Client: The target is a RelE/ParE family toxin from Mobiluncus mulieris: MSWEIIFSDEVAAWYQGLDLKTMNKADAVLSLLAEKGNQLRMPHSKALGSGLYELRFDANRVSHRITYVFEPVAKVITLTAFRKQRQNERQEIERARRVQERYLRAREEGKRDD

The starting antibody Fv is: VH: QVQLVQSGAEVKKPGSSVKVSCKASGGFFKILASSWVRQAPGQGLEWMGWIGPFDGKTNYAQKFQGRVIITADESSNTAYMELNSLKSEDTAVYYCAKILKLEINPSGNWGGMFFLIWGQGTMVTVSS VL: DIVLTQTPLSLPVSLGDQASISCRSSQSLVDYNGNDLLHWYLQKPGQSPKLLIYKVSNRASGVPDRFSGSGSGTDFTLKISRVEAEDLGVYFCSQDNRDDLFTFGAGTKLELK

Where do they meet?

Consultant: At a site spanning the target's strand from Glu4 to Phe7 and helical residues from Asp9 to Ala34, with Lys75, Ile77, Tyr103 and Arg107 alongside. Structures and outcomes here are all computed, and none is measured. Numbering is sequential along each chain. Binder residues carry VH or VL, and unprefixed ones are the target's.

Client: What happens with VH Leu32 to Ile and VH Phe54 to Tyr?

Consultant: The candidate ranks worse than the start. The tyrosine adds Trp3 and Glu4 to its neighbours, but VH Ile32 trades Phe7 for Tyr15, and VH Phe29 loses Met23 and its backbone hydrogen bond to Asp27. Those losses may outweigh the gain.

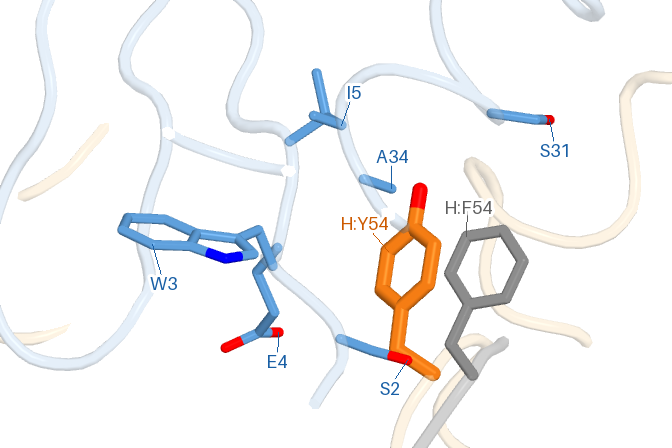
VH Phe54 to Tyr near the target's Ser2, Trp3, Glu4 and Ala34, with the old side chain gray, the new one orange and target residues blue. Here and below, any dashes link polar atoms that lie close in one sampled model; the description keeps to bonds found in a majority of the models.

Client: And VH Glu103 to Phe with VH Pro106 to Tyr?

Consultant: Computed binding goes up, making this the current lead. The glutamate offered only a backbone hydrogen bond to Phe7. Phenylalanine keeps it and nestles against Ile6, Ile77 and Tyr103, a hydrophobic patch that plausibly suits a ring better than a charge. VH Tyr106 retains the proline's contact with Arg107.

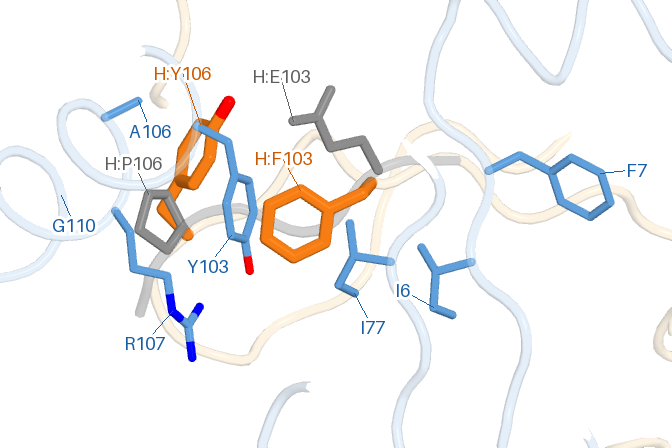
VH Glu103 to Phe and VH Pro106 to Tyr, with the target's Ile6, Ile77, Tyr103 and Arg107.

Client: VH Phe28 to His, together with VH Ile31 to Phe?

Consultant: That scores far below the current lead. Histidine gives up Met23 and only grazes Asn24. VH Phe31 reaches more residues, but VH Leu32 loses Phe7, as does the backbone of VH Lys101. The added bulk may disturb neighbouring contacts.

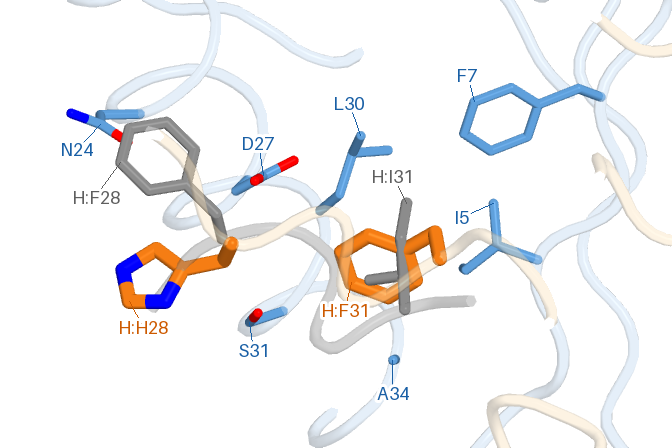
VH Phe28 to His and VH Ile31 to Phe, near the target's Phe7, Asn24 and Leu30.

Client: How about VH Phe29 to Tyr and VL Ala60 to Thr?

Consultant: Predicted affinity falls sharply. The tyrosine still meets Met23 but lacks the backbone bond to Asp27, and VH Phe28 leaves Met23 and Asn24. VL position 60 only brushes Gln16 either way.

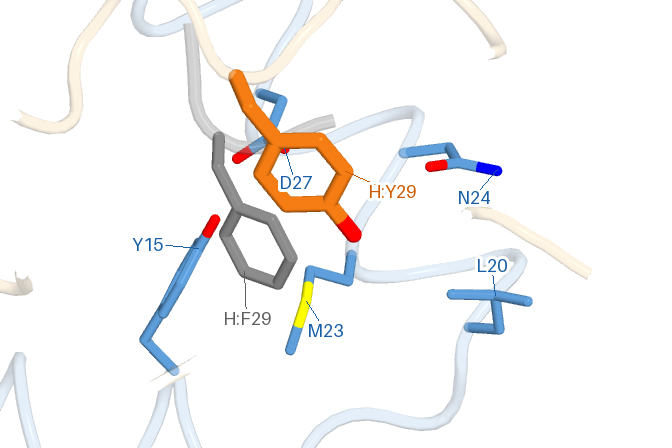
VH Phe29 to Tyr among the target's Tyr15, Met23 and Asp27.

Client: What of VH Trp110 to Leu and VL Ser61 to Asp?

Consultant: It ranks worse. Leucine keeps Ile6 but misses Lys75, which the broad tryptophan ring covered. The aspartate loses the serine's hydrogen bond to the Gln16 backbone, perhaps because a carboxylate cannot donate one.

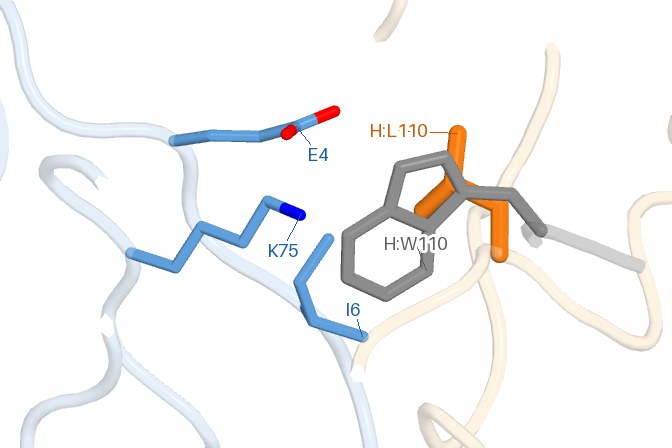
VH Trp110 to Leu beside the target's Glu4, Ile6 and Lys75.

Client: VH Phe28 to Trp, plus VH Leu116 to Ile?

Consultant: Computed binding goes down. The larger ring lies against Asp27 instead of Met23 and Asn24, while the isoleucine keeps Tyr15 but drops Gln16. Either edit could be responsible.

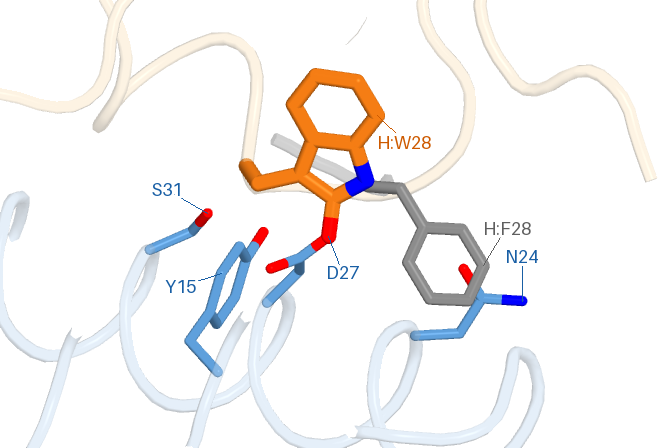
VH Phe28 to Trp near the target's Asn24 and Asp27, with the old binder laid onto the new pose.

Client: Suppose VH Gly27 goes to Lys and VH Phe29 to Tyr?

Consultant: The pair scores below the current lead. Lysine forms no salt bridge with nearby Asp27, and the tyrosine keeps the phenylalanine's contacts. Only the hydrogen bond from VL Ser61 to Gln16 disappears, so the contacts explain little.

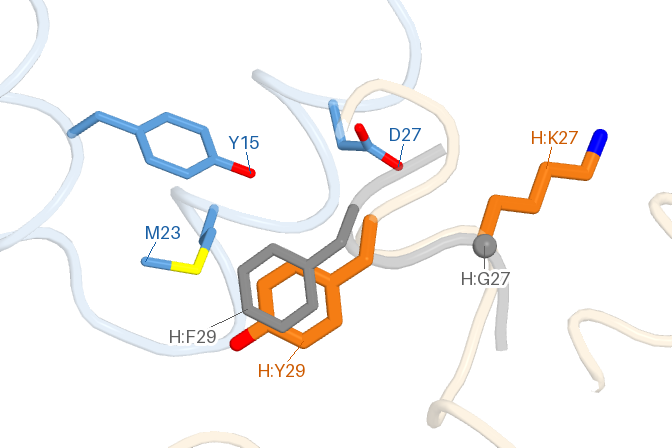
VH Gly27 to Lys and VH Phe29 to Tyr, with the target's Tyr15, Met23 and Asp27.

Client: And VH Lys30 to Tyr with VH Tyr106 to Asp?

Consultant: Predicted affinity falls. VH Tyr30 settles against Ser31, but neighbouring VH Phe28 and VH Phe29 lose contacts. The aspartate leaves Arg107 despite their opposite charges, suggesting that surface coverage matters more there.

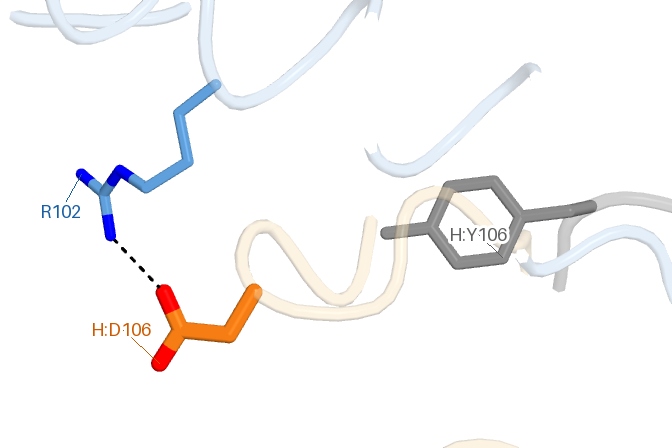
VH Tyr106 to Asp with the target's Arg102, the old binder laid onto the new pose.

Client: What about VH Lys101 to Leu and VH Tyr106 to Phe?

Consultant: This candidate ranks worse. Leucine preserves the backbone bond to Phe7 but forfeits Ile6 and the salt bridge with Glu4, a likely cost. VH Phe106 shifts from Arg107 to Tyr103.

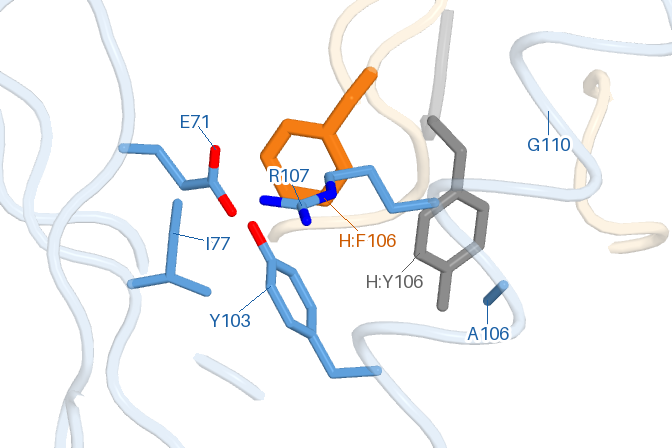
VH Tyr106 to Phe near the target's Tyr103 and Arg107.

Client: VL Tyr54 to His and VL Lys55 to Tyr?

Consultant: Computed binding drops steeply. The old tyrosine rested on Gln16 and the lysine formed a salt bridge with Asp9. Neither replacement holds a steady contact, and leaving that acid without its partner probably contributes.

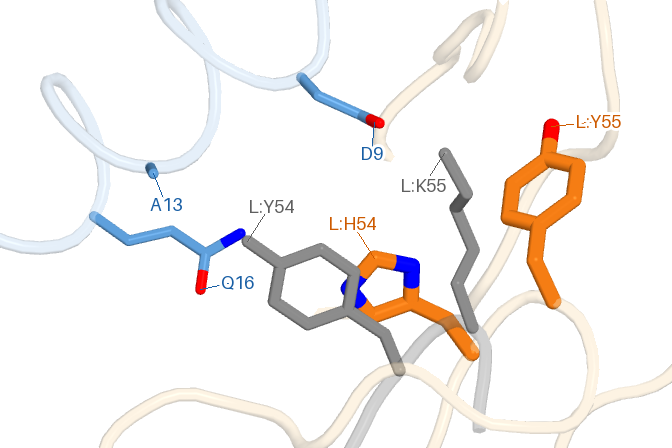
VL Tyr54 to His and VL Lys55 to Tyr, facing the target's Asp9, Ala13 and Gln16.

Client: How do VH Gly111 to Val and VH Leu116 to Ile fare?

Consultant: Predicted affinity rises, and both edits enter the current lead. Glycine had no steady contact, whereas valine lays a small hydrophobic group on Ile6. The isoleucine loses Gln16 and only skims Tyr15. The new packing may explain the gain, though neither edit is tested alone.

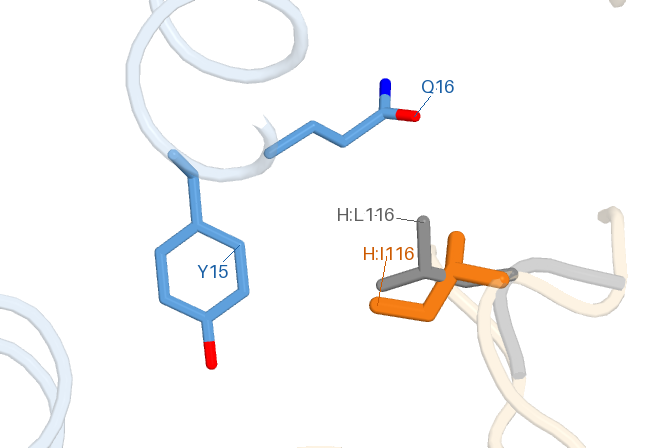
VH Leu116 to Ile beside the target's Tyr15 and Gln16.

Client: VH Tyr106 to Ser, with VH Asn109 to Phe?

Consultant: That scores below the current lead. The small serine keeps Ala106 and Arg107 but loses Tyr103. VH Phe109 gains Ile77 and Arg107 while giving up the asparagine's hydrogen bond to Lys75, apparently a poor exchange overall.

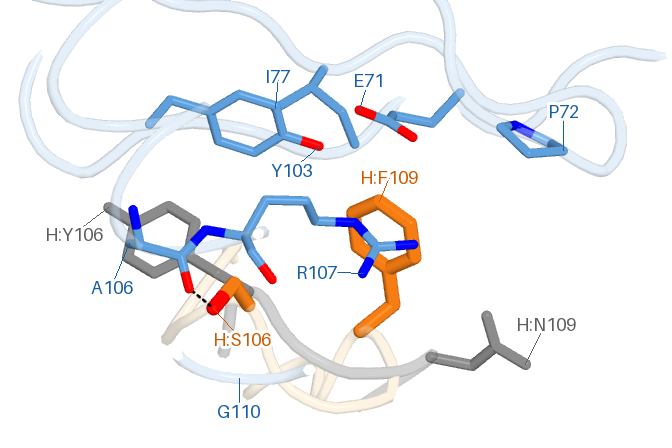
VH Tyr106 to Ser and VH Asn109 to Phe, near the target's Ile77, Tyr103 and Arg107.

Client: And VH Phe54 to Leu with VH Asn105 to Gly?

Consultant: It ranks better and becomes the current lead. Leucine leaves Ser31 and only grazes Ser2 and Ala34, and VH position 105 has no steady contact before or after. The benefit may be indirect: VH Tyr106 gains Ile77, and VH Lys30 gains a backbone bond to Asp27. Glycine's flexibility could help its loop settle.

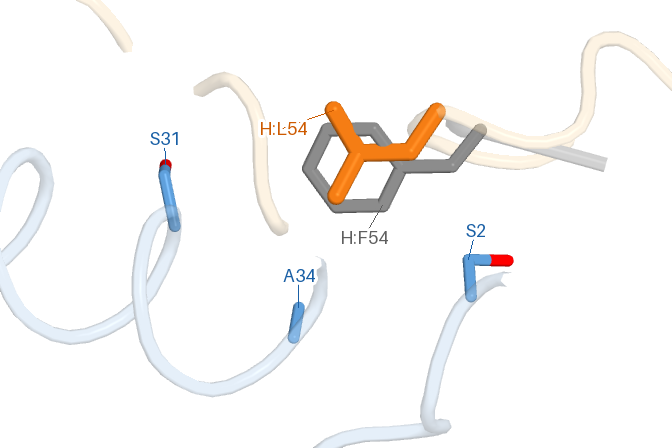
VH Phe54 to Leu near the target's Ser2, Ser31 and Ala34.

Client: What happens with VH Leu54 to Gln and VL Tyr54 to His?

Consultant: Computed binding goes down. Glutamine makes firmer contact with Ser2 and Ala34, but histidine loses the tyrosine's light touch on Asp9, Ala13 and Gln16. VH Tyr106 also slips off Ile77.

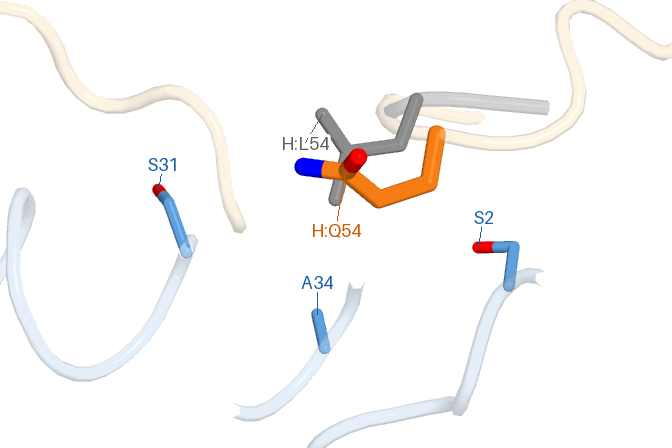
VH Leu54 to Gln by the target's Ser2, Ser31 and Ala34.

Client: VH Phe103 to Tyr and VL Tyr54 to Phe?

Consultant: Predicted affinity falls a long way. VH Tyr103 keeps the same partners, and VL Phe54 sits closer to Asp9 and Ala13, yet VH Tyr106 loses Glu71 and Ile77. A hydroxyl in the hydrophobic patch might be costly, but the two edits cannot be separated.

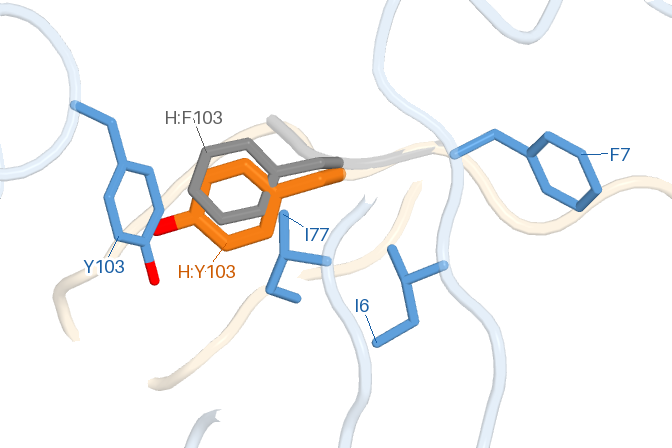
VH Phe103 to Tyr against the target's Ile6, Phe7, Ile77 and Tyr103.

Client: And VH Ile31 to Val with VH Asp55 to Arg?

Consultant: The candidate ranks far worse. The shorter valine keeps Ile5, Leu30 and Ser31 but misses Phe7, perhaps leaving a gap. Arginine loses the aspartate's faint contact with Ser2. Farther off, VH Phe103 loses Ile6, and VH Tyr106 loses Glu71 and Ile77.

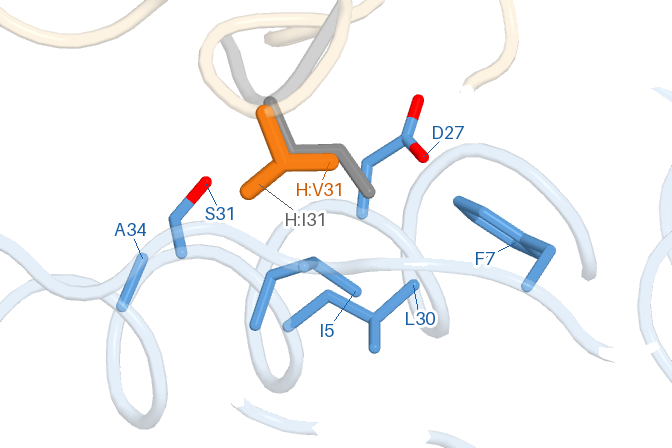
VH Ile31 to Val among the target's Ile5, Phe7, Leu30 and Ser31.

Client: Which design comes out best?

Consultant: The one carrying VH Leu54, VH Phe103, VH Gly105, VH Tyr106, VH Val111 and VH Ile116. It scores far above the start, with a confidently predicted interface: VH: QVQLVQSGAEVKKPGSSVKVSCKASGGFFKILASSWVRQAPGQGLEWMGWIGPLDGKTNYAQKFQGRVIITADESSNTAYMELNSLKSEDTAVYYCAKILKLFIGYSGNWVGMFFIIWGQGTMVTVSS VL: DIVLTQTPLSLPVSLGDQASISCRSSQSLVDYNGNDLLHWYLQKPGQSPKLLIYKVSNRASGVPDRFSGSGSGTDFTLKISRVEAEDLGVYFCSQDNRDDLFTFGAGTKLELK

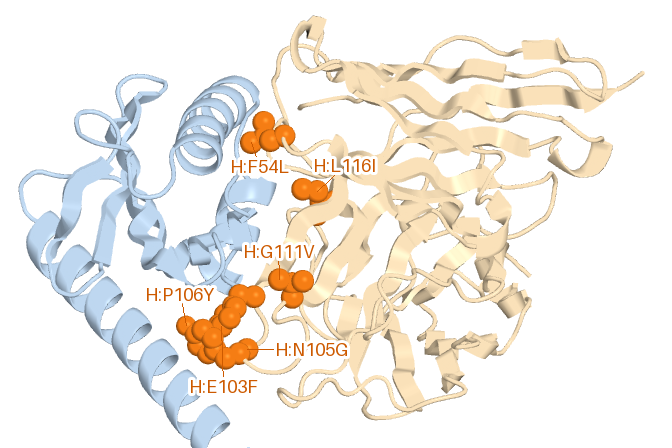
The whole final complex, with the target pale blue, the binder pale orange and side chains that differ from the start as orange spheres.

Client: So what does this target want from a binder?

Consultant: The edits come in pairs, so individual preferences remain inferences. The predictions favor backbone bonds to Phe7 from VH positions 101 and 103, surrounded by hydrophobic packing. VH Phe103 and VH Val111 cover Ile6, while VH Ile31, VH Leu32 and VH Leu100 cover Phe7. Large aromatics suit the adjoining surface, with VH Tyr106 spanning Glu71, Ile77, Tyr103 and Arg107, and VH Trp110 lying over Lys75. Lysines at VH 101 and VL 55 answer Glu4 and Asp9, and phenylalanines at VH 28 and VH 29 sit against Asn24 and Met23.

They lean against removing those lysines, shrinking VH Tyr106 or VH Trp110, resizing VH Ile31, swapping the rings at VH 28, VH 29 or VH 103, and replacing VL Tyr54. Extra contacts at one position often fail to pay when established ones are lost elsewhere.